Target, ABM domain-containing protein: MILEVAVLDVIAGRTPQFEINFNMAKKLISSIEGFADLQLQRCLEQPNRYILLVNWDTLESHTTGFRQSAVYQEWKKLLHEFYNPFPVVQHYELINEA
Starting binder, a two-helix minibinder of 85 residues: GQEEEEERERRRRELEEEEREVQAQIEEIQQLLRENQREIEEEARSGGDPERLRLRLQIQEIFQEILAELQQRLREIRERLVVFQ

Here is the predicted structure of the unmutated complex.
Amino acid sequence: MILEVAVLDVIAGRTPQFEINFNMAKKLISSIEGFADLQLQRCLEQPNRYILLVNWDTLESHTTGFRQSAVYQEWKKLLHEFYNPFPVVQHYELINEA
Amino acid sequence: GQEEEEERERRRRELEEEEREVQAQIEEIQQLLRENQREIEEEARSGGDPERLRLRLQIQEIFQEILAELQQRLREIRERLVVFQ
Repeated sequence: MILEVAVLDVIAGRTPQFEINFNMAKKLISSIEGFADLQLQRCLEQPNRYILLVNWDTLESHTTGFRQSAVYQEWKKLLHEFYNPFPVVQHYELINEA
Repeated sequence: GQEEEEERERRRRELEEEEREVQAQIEEIQQLLRENQREIEEEARSGGDPERLRLRLQIQEIFQEILAELQQRLREIRERLVVFQ
């Protein structure tokens, strides 16, 4: 299980439409083999900032399976216009939990 | 009382706003369906990769599901708005 983490900075004034489009986009990413689950959380201190957390079976499920798919092209059409700057994406493995 | 009437009017305005939002979402998903349909036809015509075609068909099914959910939500909103006639 690999955690994808992206901090999303959404263009001011665009957050209602971003959230609407995200509801559509999550159905796309959830169709990918190796997708496990996701959370989108909004930053309380900075209302245009979100954190996207996606669990994948393997790193390749995200980097090869999703990122190189037609599904990713539709994901981009729904979401990429909202970002400024584009997010840095990093991947984490679980070391400990309580 | 005046407070009850103001609350009822607020609920009506919220439903009308949601109706407009859902209608805009329906228009957006219908455009995505048309675009994806063109991609499906081009892939089939060009003898393209069978796996890309399967994914495009899967995307079309997902978009049709989204449209159906939005249409159902729109019907529910309109039914609730009848109360405010």

The patch of the target in play here is mostly helical. Its greasy members are I20, M24, A25, L28, V71 and L78, with A70 beside them. Around these sit polar residues (Q17, N21, N23, S31 and, in a loop, S69), two lysines (K27 and K77) and two glutamates (E74 and E81). A binder therefore meets oily surface and both signs of charge within a small area. The binder offers helix 1 and helix 2, joined by a short turn, and both are rich in charged residues. Every structure and every verdict below is a computer prediction, and none has been tested at the bench.

The starting binder has no reliable predicted placement on the target, so its contacts can't be read. It serves as the first reference, and each step edits the best design so far.

What happens if three greasy residues of helix 2 change together: L55→Y, I62→R and F63→L? The first adds a ring with a hydroxyl, the second swaps an oily side chain for a positive charge, and the third trims an aromatic to an aliphatic. What the old residues touch is unknown, because the reference has no dependable pose.

Result: the trio is predicted to be deleterious, by a plain margin, and the reference stays as it is. The variant has no trustworthy pose either, so contacts can't explain the drop or say which edit matters.

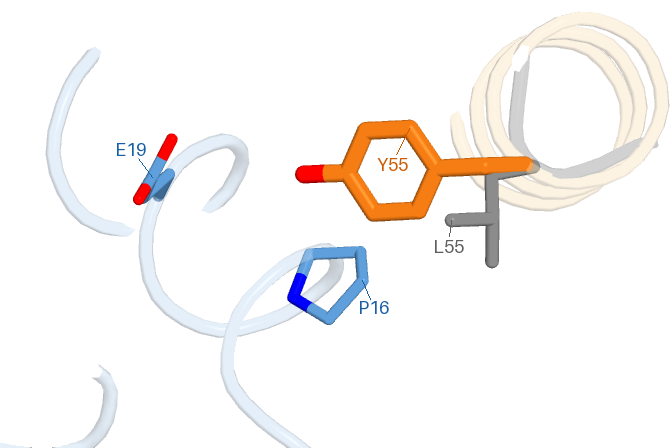
Close-up of L55→Y, with the old binder laid onto the new pose: old side chain gray, new one orange, target residues P16 and E19 blue. The close-ups each come from a single predicted structure, whose polar contacts are dashed; only those that persist from model to model count as bonds in the text.

Now take position 55 alone. What does L55→E do, putting a negative charge where a greasy leucine was? The leucine's own contacts are still unknown.

Result: this single edit is predicted to be strongly beneficial, and it is carried forward. The model now settles on a pose in which the binder's E55 sits against the target's S69 and A70 and hydrogen-bonds to the backbone of A70. A likely reason is that a carboxylate can make that hydrogen bond, while leucine's side chain cannot.

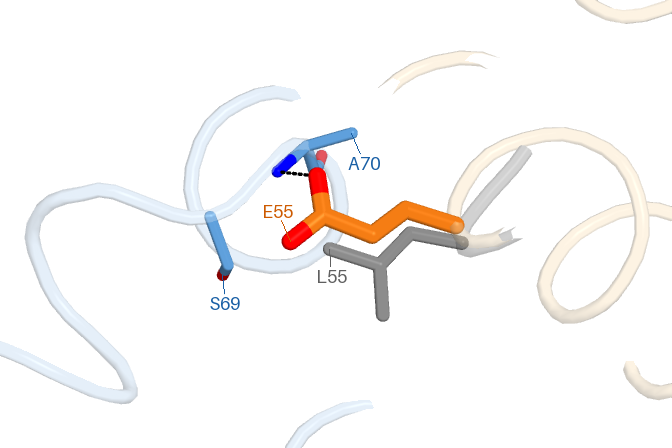
Close-up of L55→E with target residues S69 and A70.

With a pose in hand, the neighbors can be read too. The binder's E55 holds A70 as just described, R56 lies on the target's A70 and forms a salt bridge with E74, and E69 forms a salt bridge with K27. How does the design fare with E55→F, R56→G and E69→Q all at once?

Result: far less likely to bind, by the model, so the reference is kept. No reliable pose survives, and there are no new contacts to report. Together the edits remove all three charged side chains, which probably costs the polar links to A70, E74 and K27, but the step can't divide the blame among them.

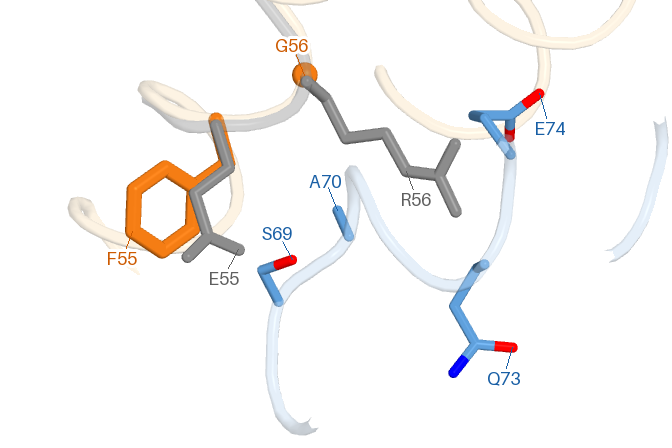
Close-up of E55→F and R56→G, laid onto the earlier design's pose, with target residues S69, A70, Q73 and E74.

Over on helix 1, the binder's Q25 rests against the target's I20. Would a greasy side chain do better against a greasy neighbor, as in Q25→L?

Result: the edit is predicted to be neutral, and the reference doesn't change. L25 rests on I20 just as Q25 did. The contact is the same, which fits the flat outcome.

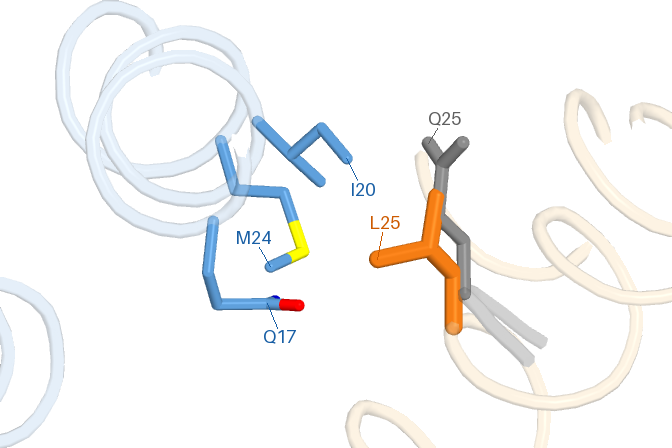
Close-up of Q25→L with target residues Q17, I20 and M24.

Three positions with only light contacts change together in the following step: E28→K, L32→M and Q58→L. In the reference, the binder's E28 grazes the target's Q17, N21, M24 and L78, L32 grazes E74 and L78, and Q58 grazes S31. What might the set do?

Result: the set is predicted to be beneficial, by a plain margin, and all three edits join the reference. M32 now sits more firmly on L78, K28 keeps only a light touch on L78, and L58 still just brushes S31. These shifts are modest, and they don't reveal which edit earns the gain.

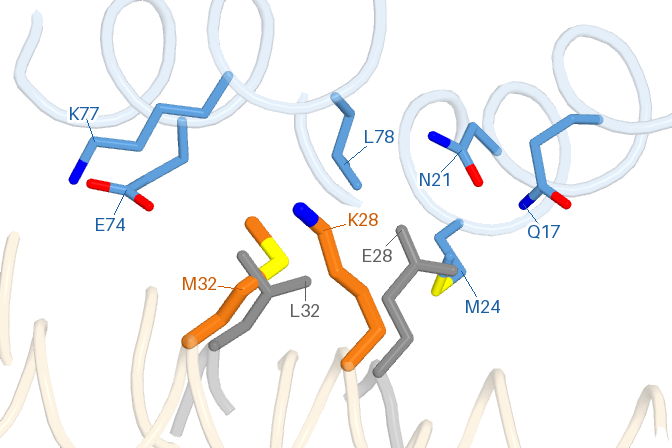
Close-up of L32→M and E28→K with target residues Q17, N21, M24, E74, K77 and L78.

Helix 2 then takes four edits: E55→R, L58→H, I66→V and E69→Y. The binder's E55 still hydrogen-bonds to the backbone of A70, L58 grazes S31, I66 lies on M24 and K27, and E69 pairs with K27. Can the interface absorb all of this?

Result: the variant is far less likely to bind, by the model, and the reference holds. The pose is lost, so no new contacts can be read. Two acids disappear, one of them paired with a lysine, which may be part of the cause; the four edits can't be separated.

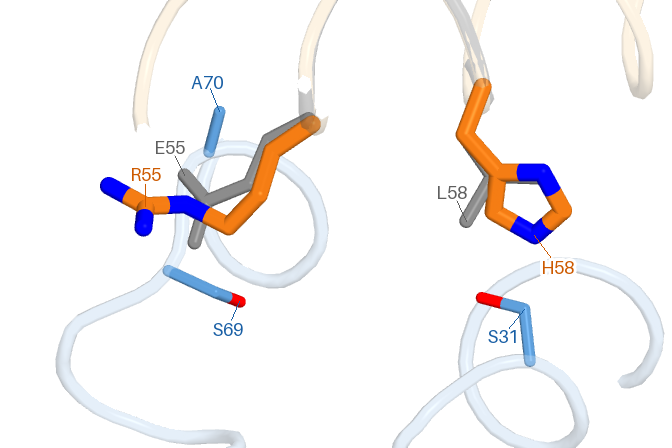
Close-up of E55→R and L58→H, laid onto the earlier design's pose, with target residues S31, S69 and A70.

How much does the bulk of I66 matter? I66→A tests it alone, cutting back a side chain that lies on the target's M24 and K27.

Result: predicted to be deleterious, by a plain margin, so I66 remains. A66 still reaches M24 but no longer K27. The binder's I29 picks up a contact with M24, while E55 loses its packing on A70. The simplest inference is that alanine is too small to cover the greasy surface isoleucine covered.

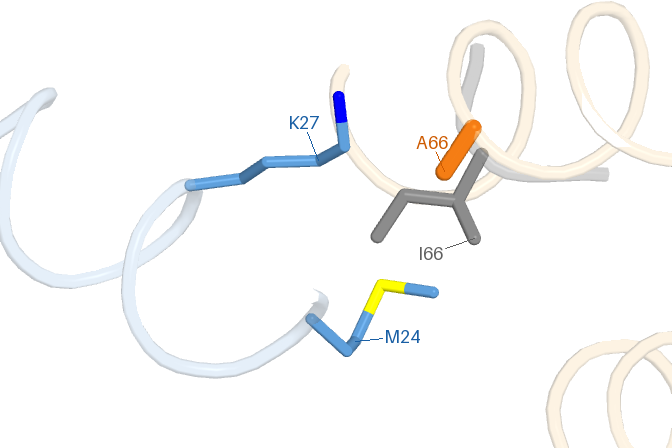
Close-up of I66→A with target residues M24 and K27.

One position in the same helix, I62, lies against the target's K27 and L28. What if it becomes a smaller side chain with a hydroxyl, I62→T?

Result: the edit makes the design less likely to bind, by the model, and is not kept. T62 touches the same two residues, K27 and L28, though E55 again loses its packing on A70. Since the local contacts look alike, the reason is probably quality rather than count: threonine is smaller and more polar, a poorer match for L28.

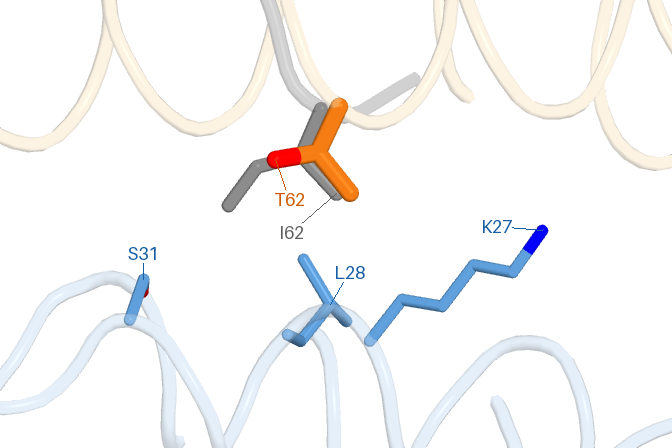
Close-up of I62→T with target residues K27, L28 and S31.

Near the start of helix 2, the binder's R52 lies on the target's A70. Does the design need that arginine, or will R52→I serve?

Result: predicted to be neutral, and the reference keeps R52. I52 makes no lasting contact with the target. Losing the touch on A70 costs nothing visible, so this arginine seems dispensable.

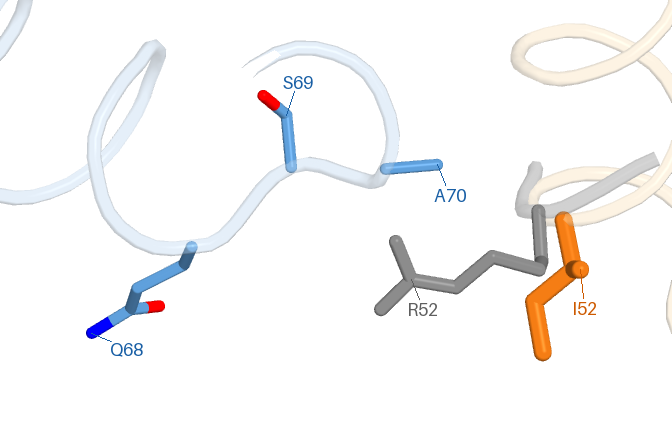
Close-up of R52→I with target residues Q68, S69 and A70.

A second arginine, R56, also lies on A70, but it forms a salt bridge with the target's E74 as well. What does R56→Q do, keeping a polar side chain but dropping the charge?

Result: strongly deleterious, by the prediction, and the reference keeps R56. Q56 holds on to nothing steadily. The effects spread: E55 loses its packing on S69 and its hydrogen bond to the backbone of A70, and the binder's E39 ends up near E74, like charge facing like. K28 and I29 do gain contact with M24, but that doesn't make up the loss. Glutamine is uncharged, so it cannot replace the salt bridge, which probably explains much of the drop.

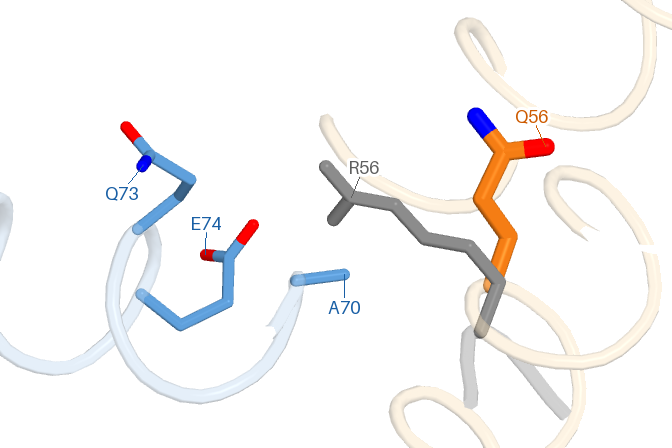
Close-up of R56→Q with target residues A70, Q73 and E74.

Consider three gentler-looking swaps in one stretch: E55→Q, R56→S and I59→L. The binder's E55 and R56 have the contacts already described, and I59 lies on the target's A70, V71 and E74. Is staying close in size or polarity enough?

Result: no; the trio is predicted to be far worse, and the reference survives. The pose is gone, and the new contacts with it. Losing the positive charge at 56 fits the previous step, but whether Q55 or L59 also does harm can't be told from this one.

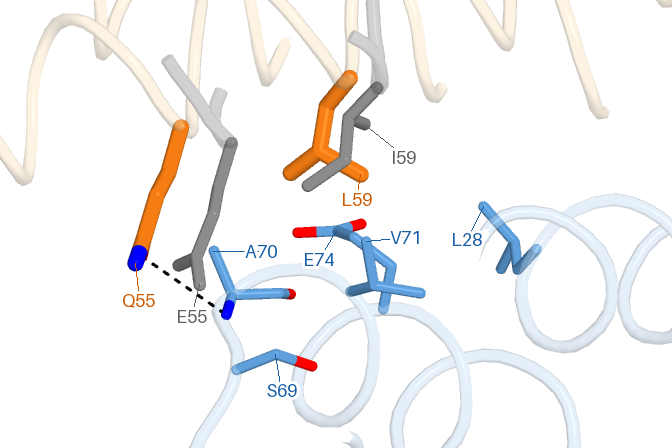
Close-up of I59→L and E55→Q with target residues L28, S69, A70, V71 and E74.

Back at I62, on K27 and L28, a lysine is close by. Could a negative charge pair with it, as in I62→E?

Result: the edit is strongly deleterious, by the prediction, and I62 stays. E62 lies on L28 and drops its contact with K27, so the hoped-for pairing does not appear. A charged group pressed against a greasy leucine is a likely penalty, in keeping with the threonine result.

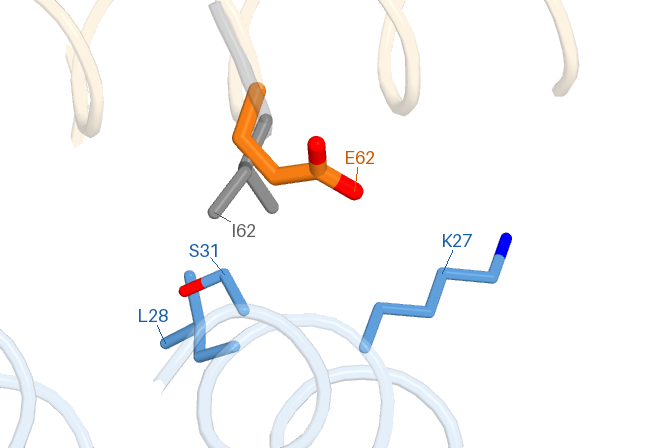
Close-up of I62→E with target residues K27, L28 and S31.

On helix 1, the binder's E21 has no lasting contact with the target. What could E21→H bring?

Result: predicted to be beneficial, by a plain margin, and H21 enters the reference. It lies on the target's Q17 and I20 and hydrogen-bonds to the target's N21. Nearby, E18 now reaches I20, and Q25 trades I20 for a hydrogen bond and packing with N21. On helix 2, R56 loses its packing on A70 and F63 its contact with L28. Histidine's ring can both cover surface and hydrogen-bond, which suits this mixed corner.

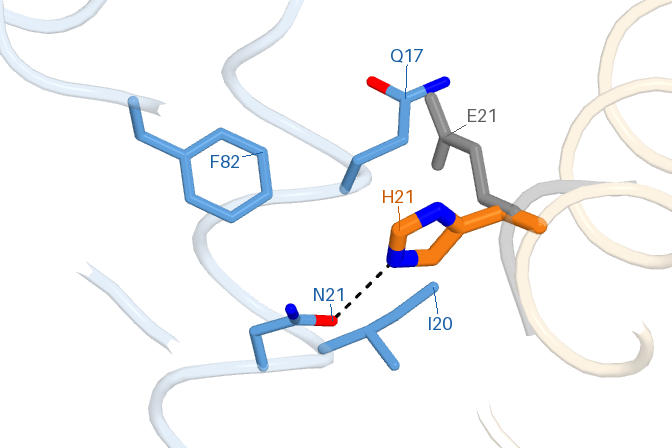
Close-up of E21→H, with the old binder laid onto the new pose, and target residues Q17, I20, N21 and F82.

Four edits now arrive together: Q25→L, I66→M, A68→V and R75→Q. The binder's Q25 hydrogen-bonds to the target's N21 and lies on N21 and M24, I66 lies on M24 and K27, and A68 and R75 have no steady contact. Is giving up a hydrogen bond a bad trade?

Result: the set is more likely to bind, by the model, with a plain gain, and all four edits are carried forward. L25 keeps only its packing on N21. M66 covers M24, K27, L28 and L78, while V68 and Q75 still touch nothing steadily. E69 gains a hydrogen bond to N23 and packing on M24. Methionine's longer greasy side chain may help by covering more oily surface, but no edit here is isolated.

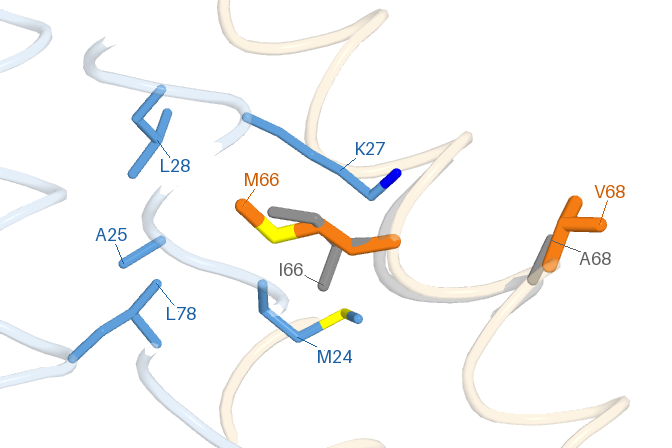
Close-up of I66→M and A68→V with target residues M24, A25, K27, L28 and L78.

What if three working positions change at once: H21→S, M32→Y and E69→W? The binder's H21 holds Q17, I20 and N21, M32 lies on E74, K77 and L78, and E69 bonds with N23, lies on M24 and pairs with K27.

Result: predicted to be deleterious, by a plain margin, so none of the three is kept. There are new contacts: the backbone of S21 hydrogen-bonds to Q17, S21 still lies on Q17 and I20, Y32 hydrogen-bonds to the backbone of K77 and lies on K77 and L78, and W69 lies on M24. E17 reaches P16, and L25 reaches I20 and M24. Against that, K28 loses a hydrogen bond to the backbone of K77, and M66 loses L78. Tryptophan has no charge to offer K27, a plausible cost, though the bundle hides each edit's share.

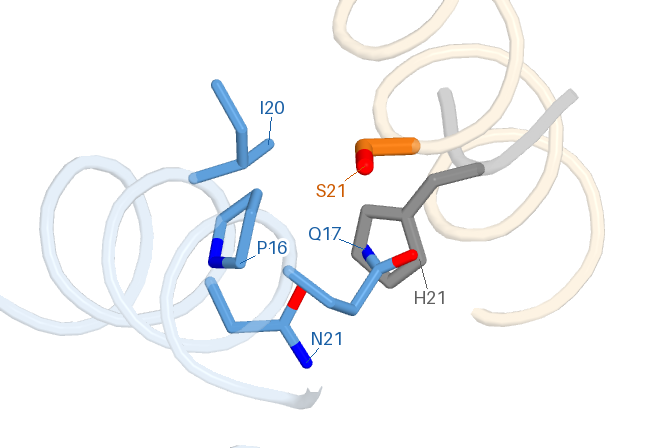
Close-up of H21→S with target residues P16, Q17, I20 and N21.

Finally for position 32, how does M32→L compare, one greasy side chain for another? The binder's M32 lies on the target's E74, K77 and L78.

Result: predicted to be neutral, and the reference keeps M32. L32 touches the same three residues more lightly. I29 gains L78 and E55 gains S69, while E35 loses a salt bridge with K77 and M66 loses K27. Both side chains are greasy and similar in size, which may be why the model sees little between them.

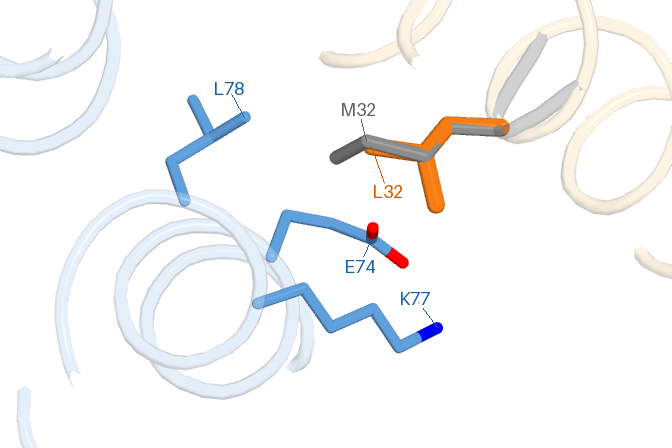
Close-up of M32→L with target residues E74, K77 and L78.

The best design overall is thus the reference that includes H21, L25, K28, M32, E55, L58, M66, V68 and Q75. It is predicted to be far more likely to bind than the starting binder, and its modelled interface is a confident one.

Best design: GQEEEEERERRRRELEEEERHVQALIEKIQQMLRENQREIEEEARSGGDPERLRERLLIQEIFQEMLVELQQRLQEIRERLVVFQ

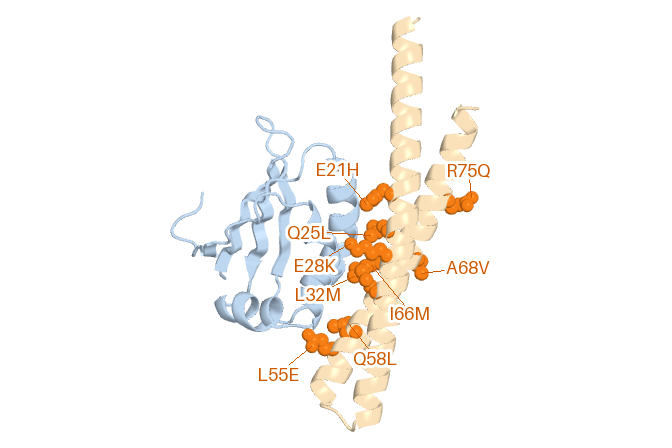
The whole complex, target pale blue and binder pale orange, with the side chains that differ from the start shown as orange spheres.

What does this target want from a binder? The predictions favor a greasy center framed by well-placed charges. On helix 2, position 55 wants an acid that can hydrogen-bond to the backbone of A70: glutamate clearly beats leucine, and every design that replaces it fares worse, though always alongside other edits. Position 56 wants a positive charge for E74, and losing it alone is costly. Position 62 wants a greasy side chain against L28; threonine hurts, and glutamate hurts more. Position 66 wants greasy bulk, since alanine falls short; methionine looks good but was tried only in company. Position 69 probably wants an acid near K27, as glutamine, tyrosine and tryptophan all appear in losing sets. I59 lies on A70 and V71 and is best left alone, though its one replacement was never isolated.

On helix 1, histidine at 21 is favored over glutamate beside Q17, I20 and N21. Position 32 accepts methionine or leucine. K28, which in the best design pairs with E81 and hydrogen-bonds to the backbone of K77, looks suitable but is unproven by itself. Positions 25 and 52 are forgiving in the single edits tried.

What to avoid, on these predictions, is charge against L28, a shrunken side chain near M24, and the loss of the charged partners facing E74 and, more tentatively, K27.